Scientist: The surface this nanobody covers on UPF0310 protein SMU_442, a bacterial protein, combines a charged helix with loops bearing hydrophobic and polar side chains.

The target is: MVKFWVGVVSENHVKRGVDGGFCQVCHGKGGPLRRMKKGDYLLYYSPKIALDSNQKLQAFTAAGKMKDDRVYQFEMAPDFIPFRRDVEYYRSVQPCPIETARQHPDWKTYASQLRYGHFEVSRDFFMYIFNAMKLE

The starting binder is: EVQLVESGGGLVQPGGSLRLSCVGSGRLSKRYYVGWYRQAPGQEPEFLARIYLRGFTIYADSVKGRFTISRDLAKSTVYLQMDYLKPEDTAVYYCNAVGFRYSVNAWGQGTQVTVSS

Predicted complex (target, then binder):
């Protein structure tokens, strides 16, 4: 059964992942990535524009589908070799503010899970946010 | 490729107002979101505001309540209304357009805003 996931990642890192066709979550940990299967969906929530910034964004910023089951490491720096998975990202989307999510009846449940950085959501919630993000 | 031109800068007294414009050479299409940044000499660029195609806006805390970003899609123009200006708002102001593929990124040449007595 296909699962739907939210990852909590700053907008600047989402941008790198969309351009490179990959995802990283939970500061580069492999465990969260291994819970997803090929064909599962990922929705990014970005609390901030950049990890090292105080500038809030508080919006869902990208969505995609897991391309395969391969979890691999990529050296970004000598001391930072995060785990990645490849993602097919939707191209015709725009950020959806958190205020839209708050209108969904399940939001109270998911709001408490944002601090975990990666968690499963219902198909209904995922599609609700994704439809608000679609441009076409 | 989109080209951007900022205008509306100038000298203003503290407490005054200015309205900056950012005009795109092509249409600022449905596929770009537009923001404003500023940079004072010797400082890093500071994010100010951004507007998305469906009207969603975000603001830096330093300007929230004083600055308002808006757009006119028919004129391919994005505005920054700046009220209650302070000397610390003195900087070169840049607009920036980003496509949905984040690698598409365009900057204007900037417009000077000076707030002084």
């Amino acid at each position: 059964m296909v699962k739907f996931w939210v990852g909590v990642v700053s907008e600047n890192h989402v941008k790198r992942g969309v351009d490179g066709g990959f995802c990283q979550v939970c500061h580069g940990k492999g465990g969260p990535l291994r819970r997803m299967k090929k064909g599962d969906y990922l929705l990014y929530y970005s609390p901030k524009i950049a990890l090292d910034s105080n500038q809030k964004l508080q919006a869902f910023t990208a969505a995609g589908k897991m391309k395969d089951d391969r979890v691999y490491q990529f050296e970004m720096a000598p001391d930072f070799i995060p785990f990645r998975r490849d993602v097919e990202y939707y191209r015709s989307v725009q950020p959806c503010p958190i205020e839209t999510a708050r209108q969904h009846p399940d939001w109270k449940t998911y709001a408490s899970q944002l601090r975990y950085g990666h968690f499963e959501v219902s198909r209904d919630f995922f599609m609700y946010i994704f439809n608000a993000m679609k441009l076409e | 490729e989109v080209q951007l031109v900022e205008s509306g800068g100038g000298l203003v007294q503290p407490g005054g107002s200015l309205r900056l414009s950012c005009v795109g050479s092509g249409r600022l299409s449905k596929r770009y979101y537009v923001g404003w940044y500023r940079q004072a000499p010797g400082q890093e660029p500071e994010f100010l505001a951004r507007i998305y195609l469906r009207g969603f806006t975000i603001y830096a805390d330093s300007v929230k309540g004083r600055f308002t970003i808006s757009r006119d899609l028919a004129k391919s123009t994005v505005y920054l209304q700046m009220d209650y200006l302070k000397p610390e708002d003195t900087a070169v102001y840049y607009c920036n357009a980003v496509g949905f593929r984040y690698s598409v990124n365009a900057w204007g040449q900037g417009t000077q805003v000076t707030v002084s007595s």

How are mutations judged?

Colleague: Structures and outcomes alike are computed, with nothing measured. Each variant is compared with the reference, the best design so far. Numbering runs sequentially along each chain, without an antibody scheme.

Scientist: Take F100I, in CDR3, where Phe100 rests against the target's Leu135.

Colleague: It scores below the starting design and has no reliable pose. The smaller, branched isoleucine may not replace the ring's contact in this setting.

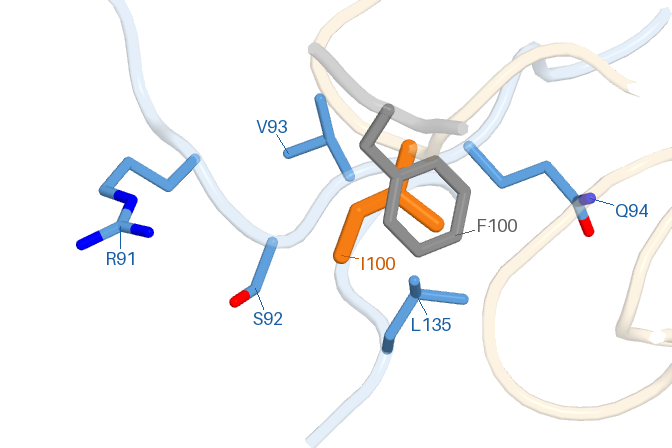
F100I near target Gln94 and Leu135, with the old side chain gray, the new one orange and target residues blue. Only one of the repeated predictions is pictured each time, with dashes for its possible hydrogen bonds; the text follows the consensus of the predictions, so the two can differ.

Scientist: What about R31N in CDR1 with V98L in CDR3? Neither original residue touches the target steadily.

Colleague: The pair scores above the reference and replaces it. Asn31 makes no steady contact, Leu98 grazes target Lys15, and the binder's Arg54 loses a hydrogen bond to target Ala132. These contacts hardly explain the gain, and neither mutation can claim it alone.

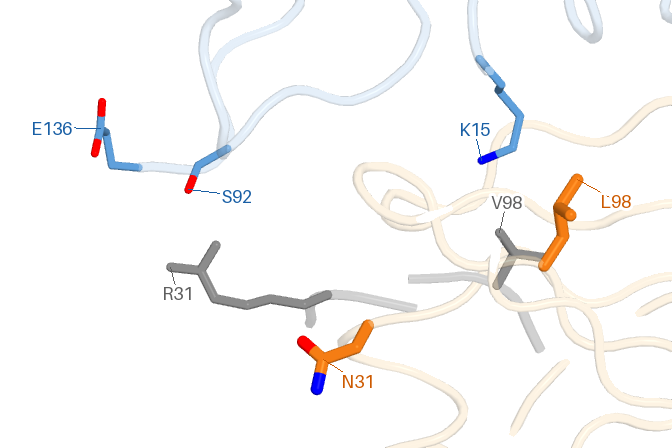
R31N and V98L with target Lys15, Ser92 and Glu136.

Scientist: In CDR2, Arg54 lies against target Gln94 and Leu135, hydrogen-bonding to Gln94 and the backbones of Lys134 and Leu135. How does R54N fare?

Colleague: By the model it is more likely to bind, and it becomes the reference. Asn54 touches target Gln94 and bonds to the Pro95 backbone, while the binder's Leu53 gains a backbone bond to Gln94. A short amide may fit this loop better than a long, flexible arginine.

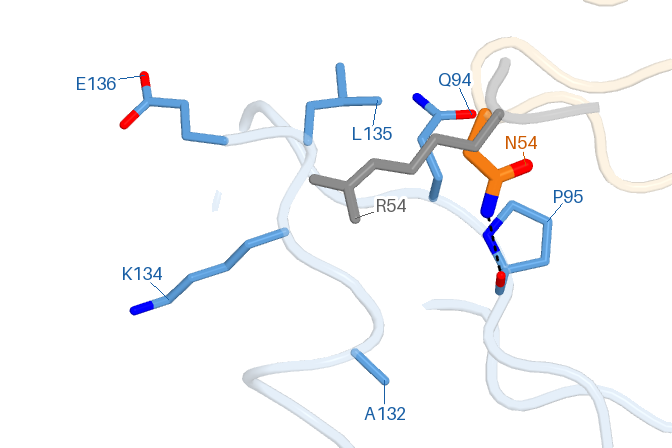
R54N with target Gln94, Pro95, Lys134 and Leu135.

Scientist: Nearby, Phe56 covers target Pro95 and Pro97. And F56V?

Colleague: That scores far below the reference, with no dependable placement. Proline rings pair well with aromatic faces, and valine probably covers too little of them.

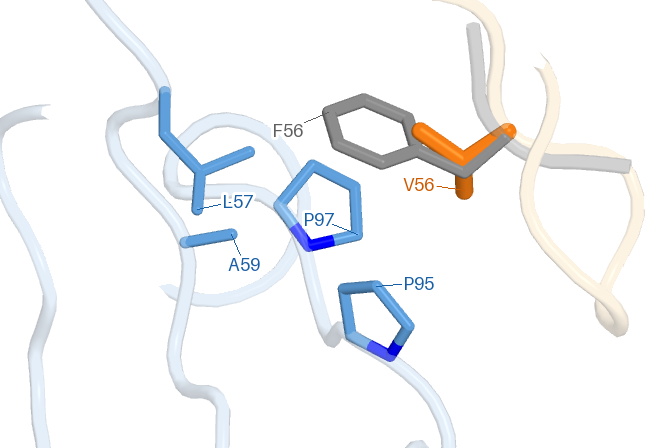
F56V, laid onto the earlier pose, with target Pro95 and Pro97.

Scientist: Phe100 now sits against target Arg91 and Ser92. What does F100I do here?

Colleague: It scores about level, so the reference stays. Ile100 makes a backbone hydrogen bond to target Lys15, which might offset losing the ring. The same mutation can have different effects in different backgrounds.

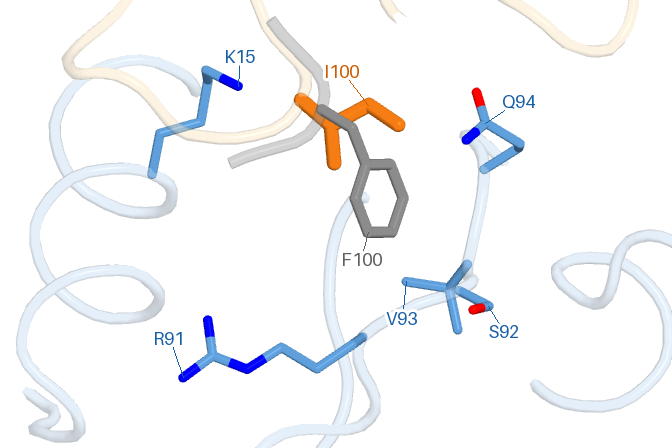
F100I with target Lys15, Arg91 and Ser92.

Scientist: Arg50, in CDR2, forms a salt bridge with target Glu11. What happens with R50L?

Colleague: Binding becomes much less likely, by the model, and the pose is uncertain. Leucine cannot pair with a carboxylate, which suggests the bridge is an anchor.

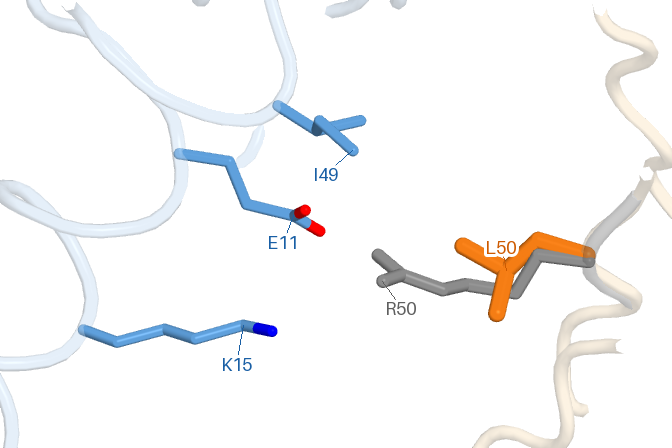
R50L, laid onto the earlier pose, with target Glu11, Lys15 and Ile49.

Scientist: Consider Y33K with Y102F. Tyr33 in CDR1 brushes target Val93 and Gln94, and Tyr102 in CDR3 brushes Lys15 and Asp19.

Colleague: Together they score below the reference. Lys33 bridges to target Glu11, and Phe102 meets Asp19 through packing and a backbone bond, but the binder's Leu98 leaves Lys15. An added salt bridge guarantees nothing, perhaps because Arg50 already serves that glutamate.

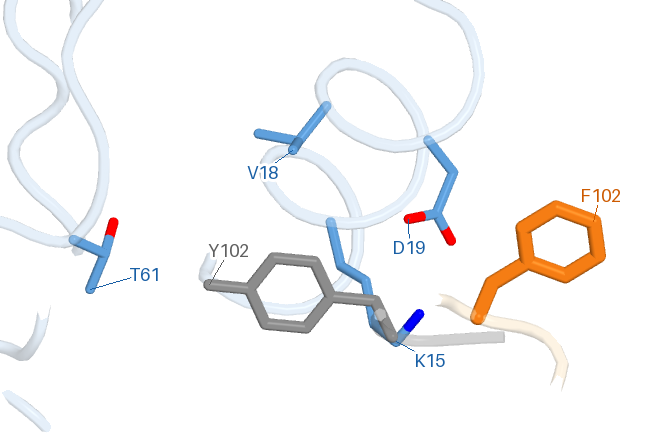
Y102F with target Lys15, Val18 and Asp19.

Scientist: Leu53, in CDR2, leans on target Gln94 and bonds to it through the backbone. What of L53H?

Colleague: It scores far below. His53 contacts target Leu135 instead, giving up both links to Gln94. The polar ring may disturb how the loop sits.

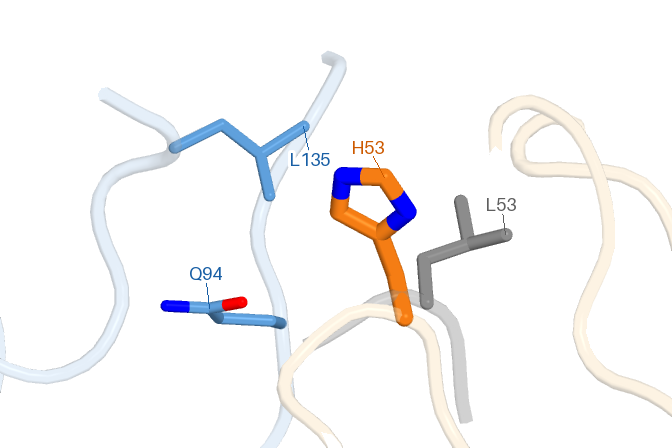
L53H with target Gln94 and Leu135.

Scientist: Suppose L53F replaces that same Gln94 partner, along with R101Y in CDR3, where Arg101 lies near the like-charged target Arg91.

Colleague: This variant is much less likely to bind, by the model, and finds no trustworthy pose. Any relief from repulsion seems outweighed, though the pair alone cannot show which mutation costs more.

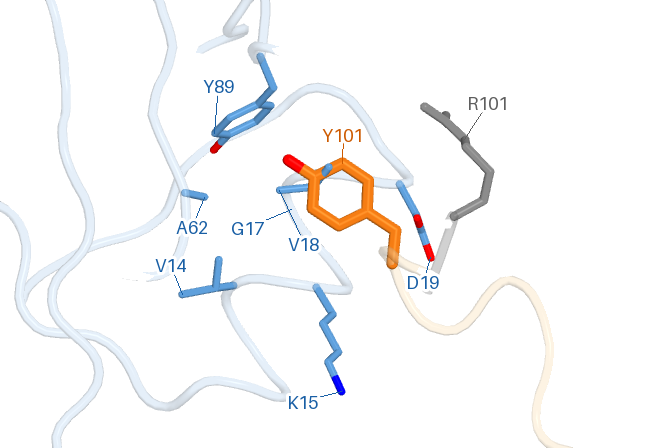
R101Y, laid onto the earlier pose, with target Lys15, Val18 and Asp19.

Scientist: Tyr59, in CDR2, has a backbone hydrogen bond to target Gln55. Does Y59Q matter?

Colleague: It scores about the same and is not kept. Gln59 only skims Gln55, so the ring and that bond seem to contribute little.

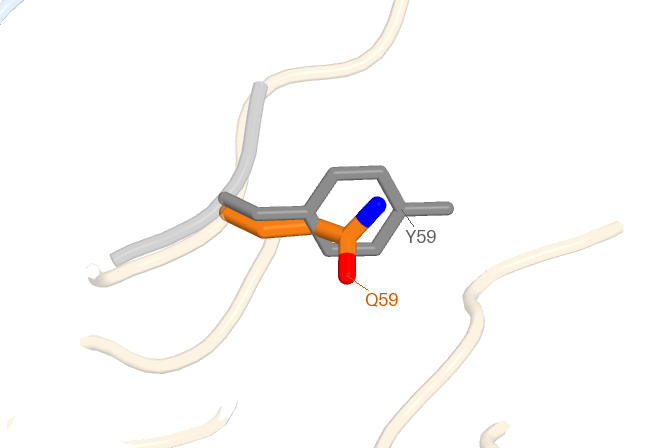
Y59Q, with no target residue close enough to be drawn.

Scientist: And L53F alone, at that contact with target Gln94?

Colleague: It scores below the reference, though less severely than with R101Y, implying that the tyrosine adds to the cost. Phe53 touches target Gln94 and Leu135 but loses the backbone bond. The binder's Tyr33 and Phe56 gain contacts, while framework Phe47 leaves target Ile49. Both rings tried at 53 lose that bond, so shape may be the problem.

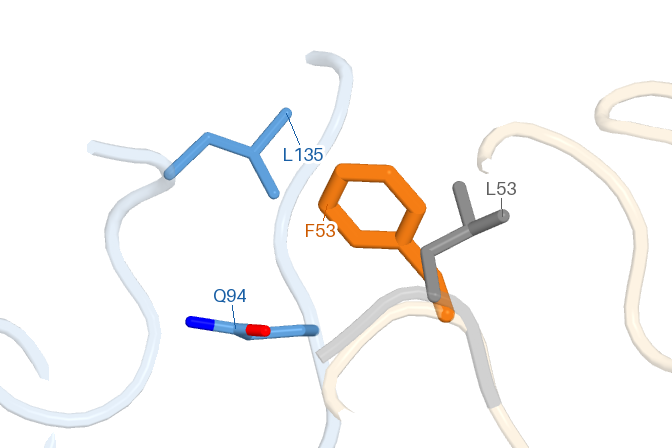
L53F with target Gln94 and Leu135.

Scientist: How about F56R with L98F? Phe56 lies over the two target prolines, and Leu98 against target Lys15.

Colleague: They score far below, without a convincing pose. Putting charge on a hydrophobic patch is a plausible cause, but the bulkier Phe98 could also contribute.

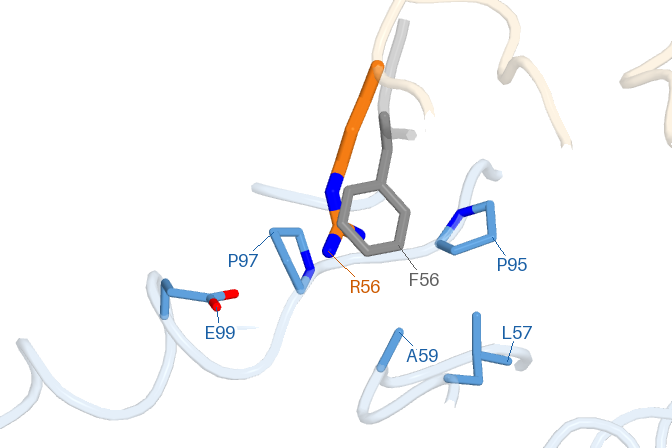
F56R with target Leu57, Pro95 and Pro97.

Scientist: What does Y102F do by itself, given Tyr102's light contact with target Lys15 and Asp19?

Colleague: It scores on a par with the reference, which stands. Phe102 rests on target Lys15, the binder's Tyr33 bonds to that lysine, and Arg101 trades its proximity to Arg91 for a bridge to Asp19. The hydroxyl looks dispensable, pointing to Y33K as the likelier liability in the earlier pair.

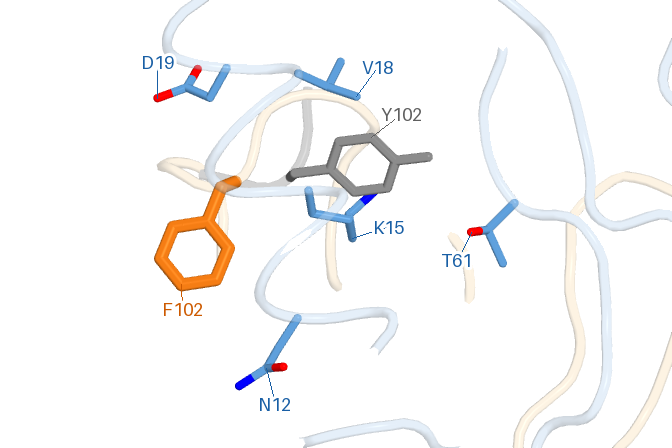
Y102F with target Asn12, Lys15 and Asp19.

Scientist: Ile58, in CDR2, sits against target Leu57. How does I58T compare?

Colleague: By the model, it is far less likely to bind, and its placement is unreliable. Threonine keeps the branching but is smaller and polar, probably a poor match for leucine.

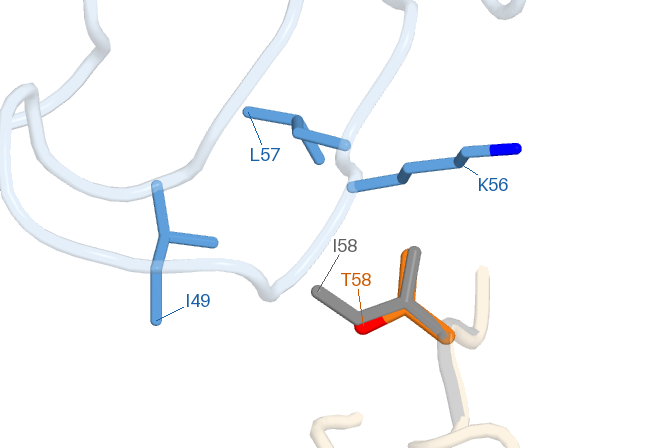
I58T, laid onto the earlier pose, with target Ile49 and Leu57.

Scientist: And F56L, where the ring covers target Pro95 and Pro97?

Colleague: It scores below the reference, although Leu56 still reaches both prolines. The drop is milder than with valine, suggesting that hydrophobic size helps and a flat aromatic face helps more.

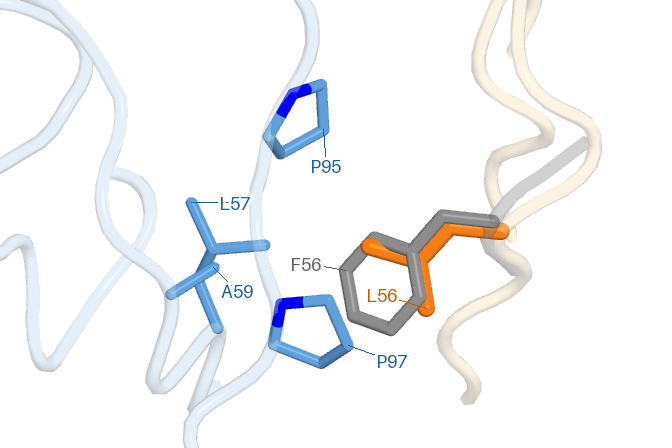
F56L with target Pro95 and Pro97.

Scientist: Take Y33M with F100G. Tyr33 grazes target Val93 and Gln94, while Phe100 meets Arg91 and Ser92.

Colleague: The combination scores below. Met33 just reaches target Lys15, and Gly100 holds no steady contact. Lost packing or a looser CDR3 could be responsible, but the two effects cannot be separated.

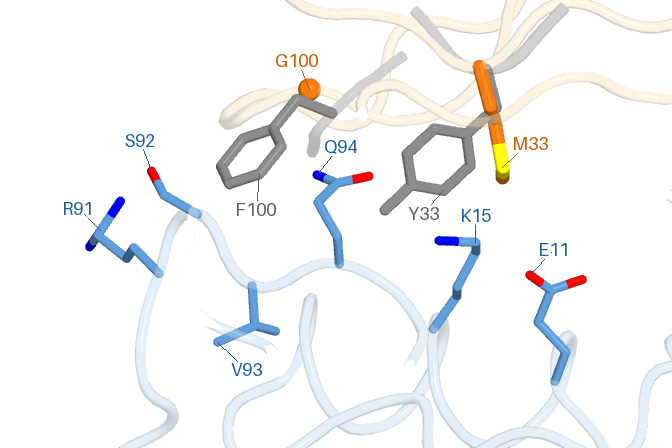
Y33M and F100G with target Lys15, Arg91, Ser92 and Gln94.

Scientist: L98V restores the original residue where Leu98 presses on target Lys15. What follows?

Colleague: It scores far above the reference and takes its place. Val98 has no steady target contact, but the binder's Tyr32 now packs against target Glu11 and Lys15 and hydrogen-bonds to Glu11. Arg101 also moves clear of target Arg91. The smaller residue may let CDR1 settle in. This hints that R31N drove the earlier paired gain, though it is never tested alone.

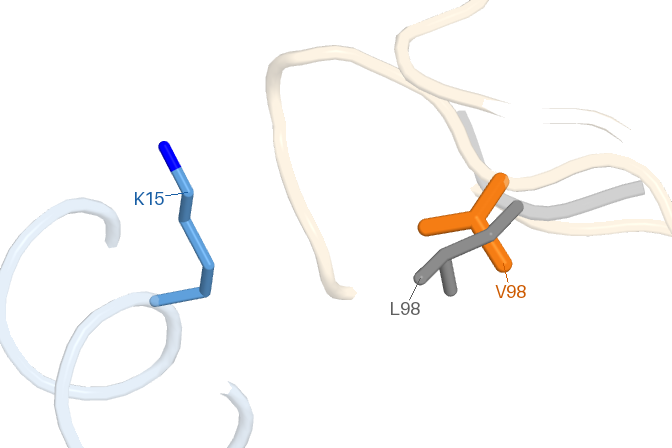
L98V with target Lys15.

Scientist: Arg50 now touches target Ile49 as well as bridging to Glu11. What about R50Y?

Colleague: It is far less likely to bind, by the model. The pose shifts, Tyr50 makes no steady contact, and the binder's Tyr32 loses its hold on target Glu11 and Lys15. As with leucine, removing the positive charge seems to release an anchor.

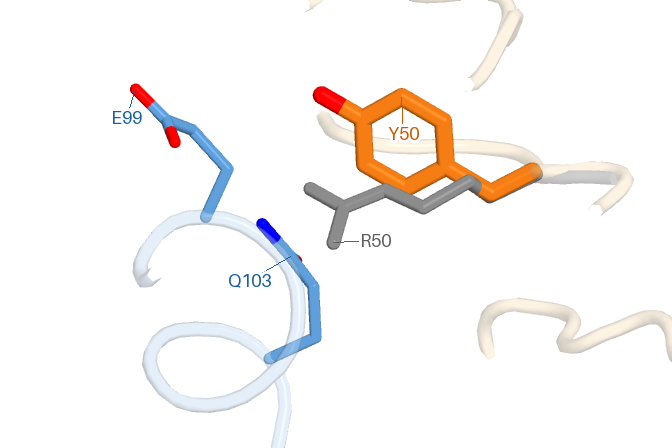
R50Y, with the old binder laid onto the new pose, near target Glu99 and Gln103.

Scientist: Which design comes out best overall?

Colleague: The one carrying R31N and R54N, with Val98 restored. It scores far above the start, and its predicted interface is confident.

Its sequence is: EVQLVESGGGLVQPGGSLRLSCVGSGRLSKNYYVGWYRQAPGQEPEFLARIYLNGFTIYADSVKGRFTISRDLAKSTVYLQMDYLKPEDTAVYYCNAVGFRYSVNAWGQGTQVTVSS

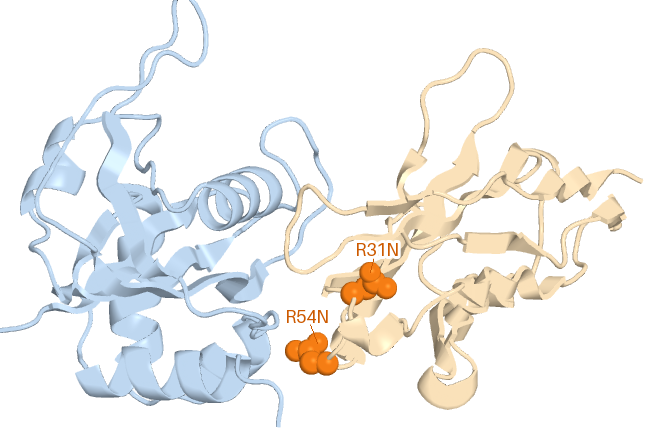
The final complex, with the target pale blue, the binder pale orange and side chains differing from the start as orange spheres.

Scientist: So what does this target want from a binder?

Colleague: The predictions favor a positive Arg50 at target Glu11, supported by hydrogen bonds from the binder's Tyr32 and Tyr52. They favor aromatic Phe56 over target Pro95 and Pro97, and hydrophobic Ile58 against target Leu57. Along target Gln94 and Pro95, they prefer leucine at binder position 53 and a short amide at 54. Position 98 does best small, while 59, 100 and 102 tolerate some change, depending on the background. They disfavor losing the charge at 50, placing rings at 53, shrinking 56 or making 58 polar.